Fitting a nanobody to the C-type lectin domain of lymphocyte antigen 75

A leucine on a surface loop marked the site on the target, a C-type lectin domain of human lymphocyte antigen 75. A 124-residue nanobody was modelled against this loop and then altered one mutation at a time. Every structure and binding outcome described here was computed, and none was measured.

The target sequence was: NDASSDKMCPPDEGWKRHGETCYKIYEDEVPFGTNCNLTITSRFEQEYLNDLMKKYDKSLRKYFWTGLRDVDSCGEYNWATVGGRRRAVTFSNWNFLEPASPGGCVAMSTGKSVGKWEVKDCRSFKALSICKK

The starting nanobody was: QVQLVESGGGLVQAGGSLRLSCAASGFTFDPLFMGWYRQAPGKQRELVAAIFSDGSTKYGDSVKGRFTISRGNAKNTVYLQMNSLSVEDTAVYYCARAVELGGDPLYPVYRMYWGQGTQVTVSS

A model of the two together, with the target as the first chain:
Amino acid sequence: NDASSDKMCPPDEGWKRHGETCYKIYEDEVPFGTNCNLTITSRFEQEYLNDLMKKYDKSLRKYFWTGLRDVDSCGEYNWATVGGRRRAVTFSNWNFLEPASPGGCVAMSTGKSVGKWEVKDCRSFKALSICKK
Amino acid sequence: QVQLVESGGGLVQAGGSLRLSCAASGFTFDPLFMGWYRQAPGKQRELVAAIFSDGSTKYGDSVKGRFTISRGNAKNTVYLQMNSLSVEDTAVYYCARAVELGGDPLYPVYRMYWGQGTQVTVSS
């Protein structure tokens, strides 16, 4: 049980298991896509991530990257995945009246609206990362 | 085929007023909301005002009390009345329309469509 979970999600490397998925927070603040492209596939996964971020960032001032981006600047945001495939959004968690612009990258806040999606500049905005495997 | 066209921008003196219009065409479904966003040079685009399908409105903090969003009868035209303009209101103003694609009622999936923008310049 615990040994199998540790094999799948090594805690000494910073991985935490949730169901069949492992999650790891990277502490460096980096541009979009530097550490990974996090795909969020359900409301329940989003709720877990909200809890994870709240437990990590007590300051409530950090942002965490998702893998969501508008590559063609056409107003349509899709998940960027390994290998360059784009996957359509199957649920959304946009903050009030987001996305505020086309062509950006999407981060989650830890403030009053924990986990809500906001558009940021892909290169100049720096945020933490949550990766999964 | 779908299109959002802004009009009414231009040069205006501080303290003055301007009215923007946005006409939507080619859309099959009513929007979740339509709104105005603006982008000044070197800044991120920001919400100015939005109007939802039920007629409720929301405004950015810097424009509350000075700007009013309204909607035409057919839900394909929105207007932005801008009063008491200052140089800080200088920006390209973009019309936006949110079209629902499906999803959970609490977390609807939607896509934003954007106009090409209209320039508003406020001189001192």

Residues are numbered sequentially along each chain, without an antibody numbering scheme. In the starting model, the target's Leu97 lay among the binder's Phe33, Leu47, Ala50 and Phe52, with its backbone hydrogen-bonded to binder Tyr37. CDR2 covered the neighbouring Phe96, the binder's framework met target Ala100 to Pro102, and CDR3 reached across to target residues including Arg43, Glu76, Phe91 and Pro99. Each trial was made from, and compared with, the best design so far, called the working design.

The first trial, F29S, replaced a CDR1 phenylalanine that had no lasting contact with the target. The predicted result was parity with the working design, and the mutation was set aside. Serine made no steady contact either, although binder Tyr107 gained one with target Phe91. The ring at position 29 apparently contributed little to the interface.

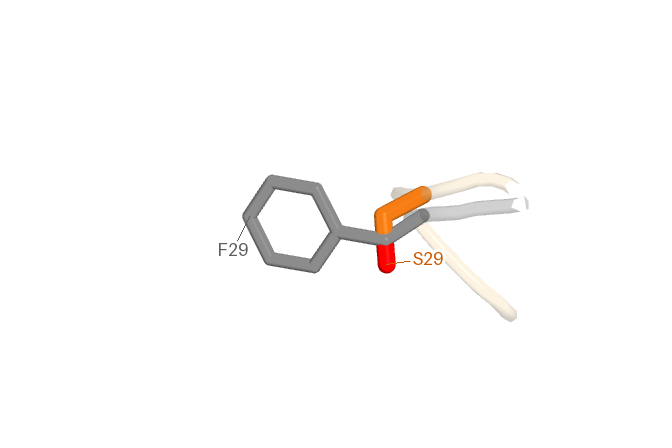
F29S is shown with the old side chain gray and the new one orange; target residues, blue in close-ups, are too distant to be drawn here. Throughout, dashed lines are the polar contacts of just the one model drawn; the text follows the consensus of the predictions, so the two can differ.

K58Y changed a CDR2 lysine that rested against target Phe96. The effect on predicted binding was positive, and Tyr58 entered the working design. The tyrosine touched both Phe96 and Leu97, and its flat ring probably suited this nonpolar patch better than a flexible, charged chain did.

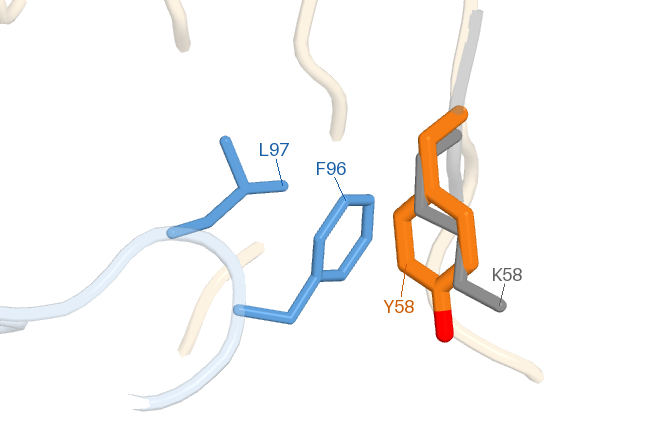
K58Y is shown beside target Phe96 and Leu97.

The binder was next changed by A50Y, at a CDR2 alanine in contact with target Leu97. What followed was a severe impairment of predicted binding, so alanine stayed. The variant could not be placed reliably on the target. A likely explanation is that the small methyl group left room for Leu97, whereas a tyrosine ring crowded it out.

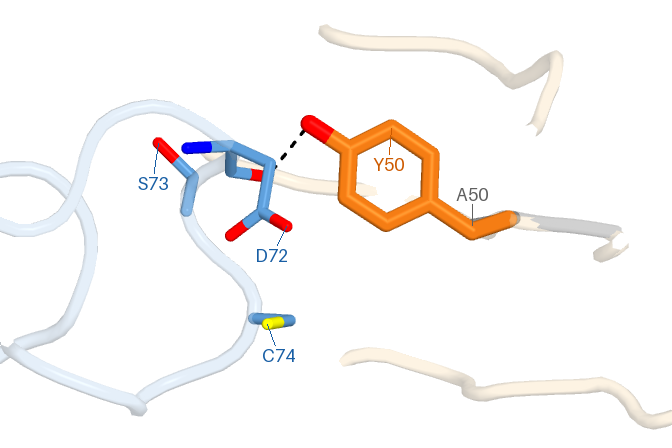
A50Y is shown with target Asp72, Ser73 and Cys74, with the earlier binder superimposed on the new pose.

F33I exchanged the CDR1 phenylalanine lying against target Leu97 for a branched aliphatic residue. The modelled interface was plausibly far less stable, and the mutation was dropped. No dependable binding arrangement emerged. Since isoleucine is also nonpolar, hydrophobicity alone seemed insufficient at this position.

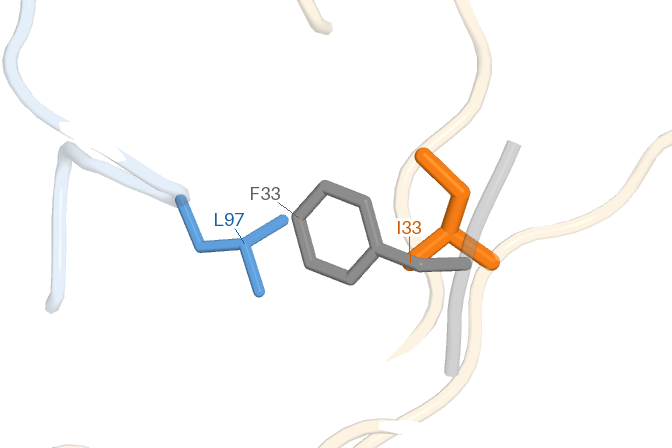
F33I is shown with target Leu97, with the earlier binder superimposed on the new pose.

F52L altered a CDR2 phenylalanine that touched target Phe96 and Leu97. With it installed, the nanobody was predicted to be a superior binder and became the working design. Leu52 touched only Phe96, while binder Tyr58 lost its contact with Leu97 and binder Arg111 lost its salt bridge to target Glu76. These losses did not explain the gain, though the smaller side chain may have fitted more easily beside Phe96.

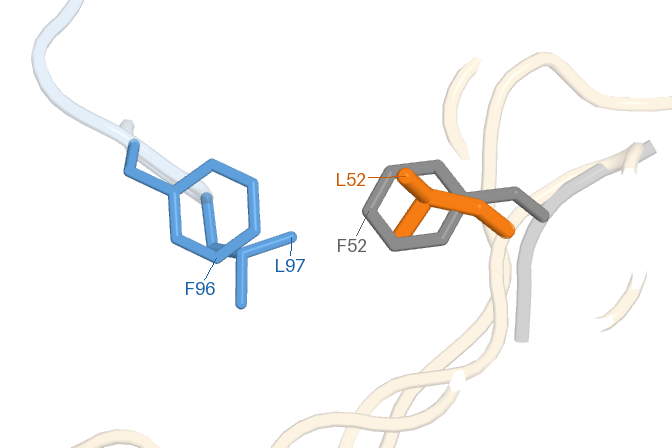
F52L is shown beside target Phe96 and Leu97.

L106E put an acidic residue in place of a CDR3 leucine with no persistent target contact. Computed binding came out about level with the working design, which kept its leucine. Glu106 formed a salt bridge with target Arg43 and binder Tyr107 met target Phe91, but binder Arg111 stopped packing against target Glu76. The new ion pair may have repaid little more than the cost of taking water away from its charges.

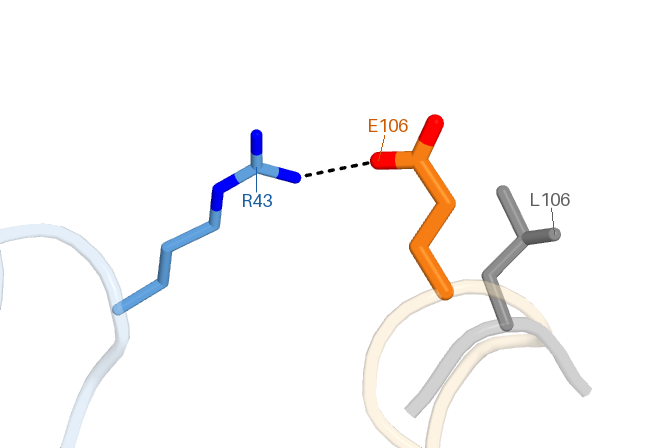
L106E is shown with target Arg43.

Y58R replaced the CDR2 tyrosine, which now touched only target Phe96. The effect on predicted binding was negative, and tyrosine was retained. Arginine nevertheless reached both Phe96 and Leu97, and in CDR3, Tyr107 added contacts with target Phe91 and Asn93 and Val109 with target Thr90. Wider contact apparently could not make up for losing an aromatic partner for Phe96.

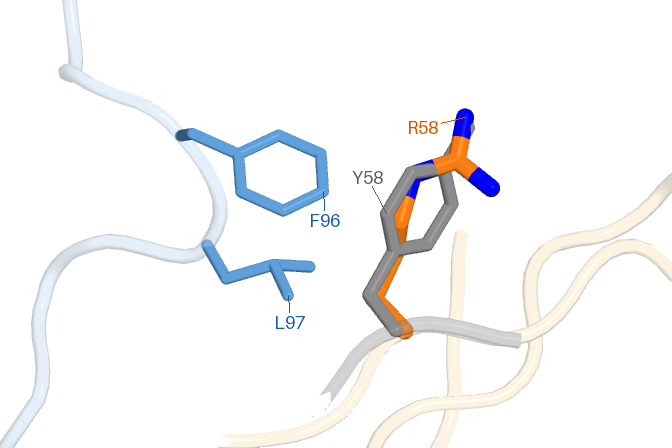
Y58R is shown beside target Phe96 and Leu97.

F33T put a small polar residue in place of the CDR1 ring that bordered target Leu97. Modelled binding was greatly impaired, and the working design was unchanged. The prediction gave no trustworthy orientation for the binder. Threonine, like isoleucine, branches close to the backbone and probably could not supply the broad face that phenylalanine offered Leu97.

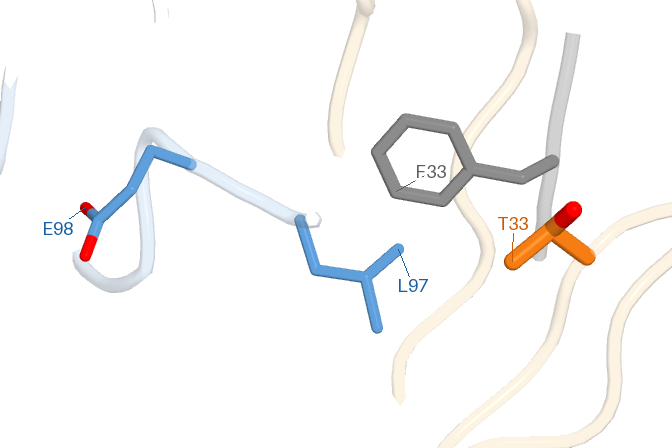
F33T is shown with target Leu97 and Glu98.

Y58K restored the original lysine where tyrosine lay against target Phe96, this time with Leu52 present. The computed interface was plausibly less stable, so Tyr58 remained. Lysine still touched Phe96, and binder Tyr107 gained contacts with target Phe91, Ser92 and Asn93. The preference for tyrosine thus held with either residue at position 52, consistent with a benefit from ring-to-ring packing.

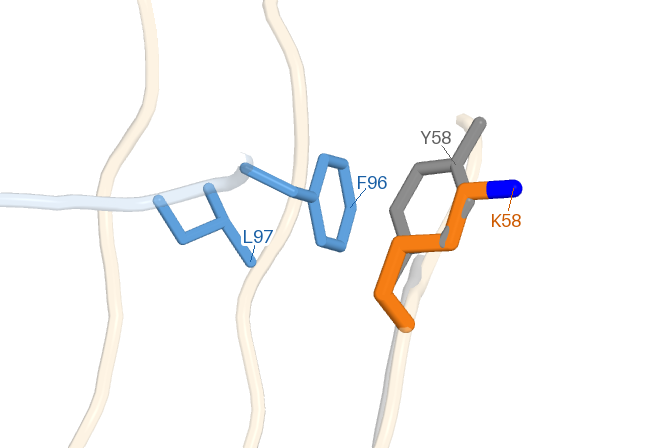
Y58K is shown beside target Phe96 and Leu97.

Y58L exchanged the same tyrosine, the partner of target Phe96, for an aliphatic side chain. With it installed, the nanobody was predicted to be a much inferior binder and was not carried forward. Leucine kept the Phe96 contact, and CDR3 gained the contacts seen with Y58R, but binder Arg45 and Tyr110 lost their packing against target Pro102 and Glu98, respectively. Tyrosine's advantage therefore seemed to lie in its shape and reach, beyond simply being uncharged.

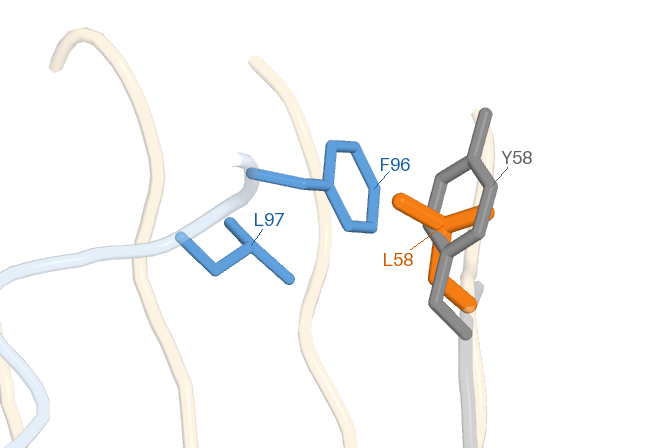
Y58L is shown beside target Phe96 and Leu97.

F33V shortened the CDR1 side chain that met target Leu97. The result was a large predicted loss relative to the working design, and Phe33 stayed. Once again the complex could not be modelled with confidence. Valine, isoleucine and threonine are all smaller than phenylalanine and branched at the beta carbon, so the missing ring, the branching or both could have been responsible.

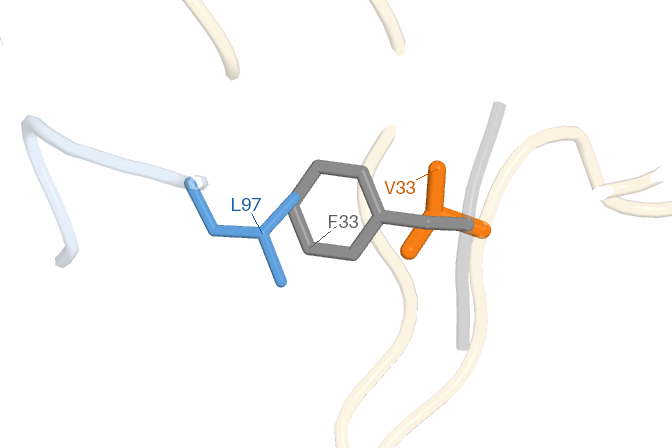
F33V is shown with target Leu97, with the earlier binder superimposed on the new pose.

R111H changed a CDR3 arginine that hydrogen-bonded to the backbone of target Cys74 and leaned on Glu76. The effect on predicted binding was about neutral, and arginine was kept. Histidine lay against target Gly75 and Glu76 without that hydrogen bond. Elsewhere, binder Tyr107 formed a main-chain hydrogen bond with target Ser92, binder Val109 met target Thr90, and binder Tyr110 lost its packing on target Glu98. These changes may have roughly cancelled.

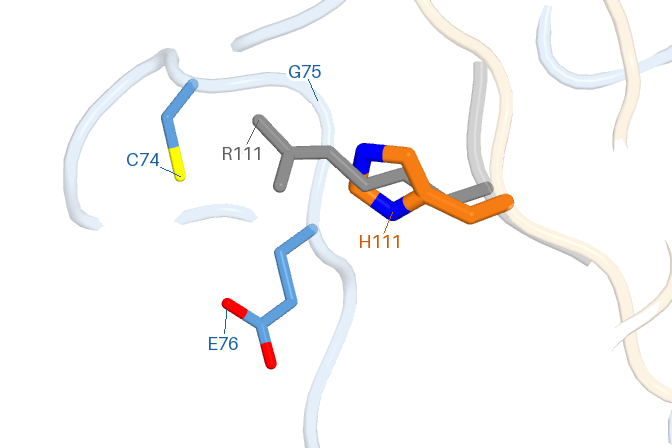
R111H is shown with target Cys74, Gly75 and Glu76.

The binder was then changed by E100L, at a CDR3 glutamate that made no regular contact with the target. Predicted binding was enhanced, and Leu100 joined the working design. The leucine had no steady target partner either, but binder Tyr107 gained contacts with target Phe91 and Asn93. Those contacts had also appeared in poorer variants, so they were not a sufficient explanation. An indirect effect on the shape or charge of CDR3 was possible.

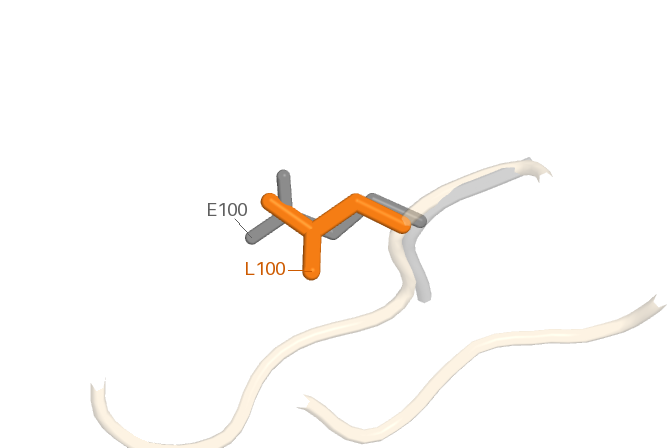
E100L is shown with no target residue near enough to be drawn.

F29S was tried again on this newer background, where the CDR1 phenylalanine still lacked a steady target contact. The modelled interface was plausibly as stable as before, and the mutation was not adopted. Ser29 remained unengaged. Binder Arg45 picked up target Ala100 and binder Val109 picked up target Val89 and Thr90, while binder Tyr107 released target Asn93. As before, position 29 seemed to matter little.

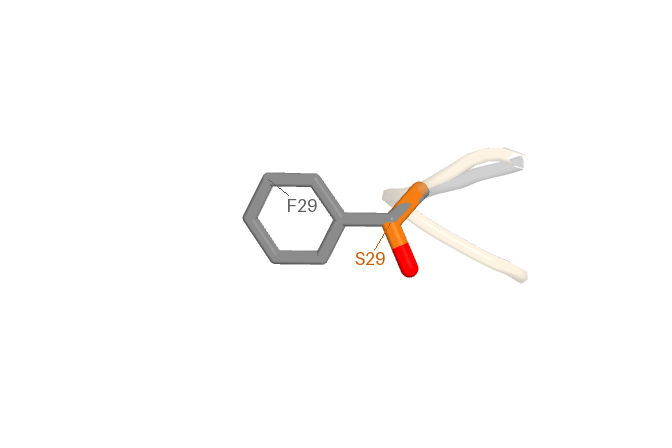
F29S is shown with no target residue in drawing range.

M112V replaced a CDR3 methionine that rested on target Pro99. With valine installed, the nanobody was predicted to be a superior binder, and the mutation was kept. Val112 held the Pro99 contact, and the adjacent Arg111 gained one with target Gly75. A short, branched side chain may have covered the proline while giving up less conformational freedom than methionine did.

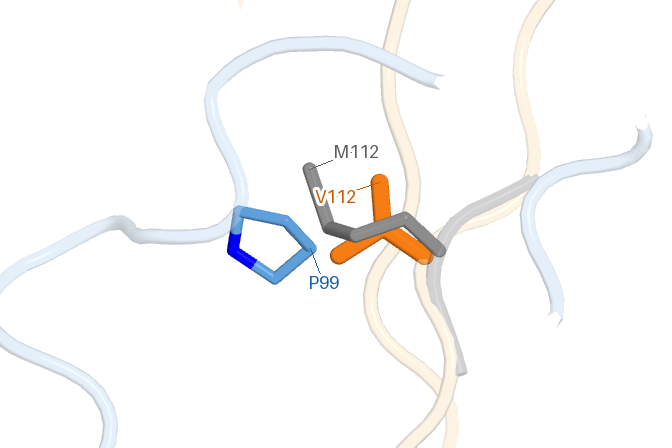
M112V is shown with target Pro99.

The best design overall combined F52L, K58Y, E100L and M112V. It was predicted to bind far better than the starting nanobody, and its interface was modelled with confidence.

Its sequence was: QVQLVESGGGLVQAGGSLRLSCAASGFTFDPLFMGWYRQAPGKQRELVAAILSDGSTYYGDSVKGRFTISRGNAKNTVYLQMNSLSVEDTAVYYCARAVLLGGDPLYPVYRVYWGQGTQVTVSS

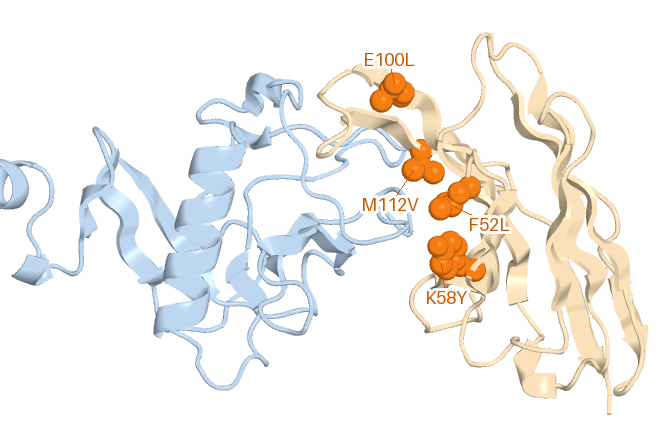
The whole final complex is shown with the target pale blue, the binder pale orange and the side chains that differ from the start as orange spheres.

For this target, the predictions favored a binder that enclosed Leu97 and covered Phe96. Around Leu97, that meant an aromatic Phe33 and a small Ala50, alongside Leu47 and the hydrogen-bonding Tyr37. Near Phe96, tyrosine was preferred at binder position 58 and leucine at 52, although Leu52 held no steady contact in the final model. In CDR3, the predictions favored a compact valine against target Pro99 and leucine over glutamate at position 100, while either arginine or histidine served at 111.

Untested positions carried the rest of the interface: binder Arg45 and Trp114 lay along the target's Ala100 to Pro102 stretch, and binder Tyr107 to Tyr110 engaged target Arg43, Phe91, Ser92, Trp94 and Glu98. An added salt bridge to Arg43 brought no clear computed benefit. The changes the predictions disfavored were a smaller, beta-branched residue at binder position 33, a bulky ring at 50, and a basic or aliphatic replacement for the tyrosine at 58.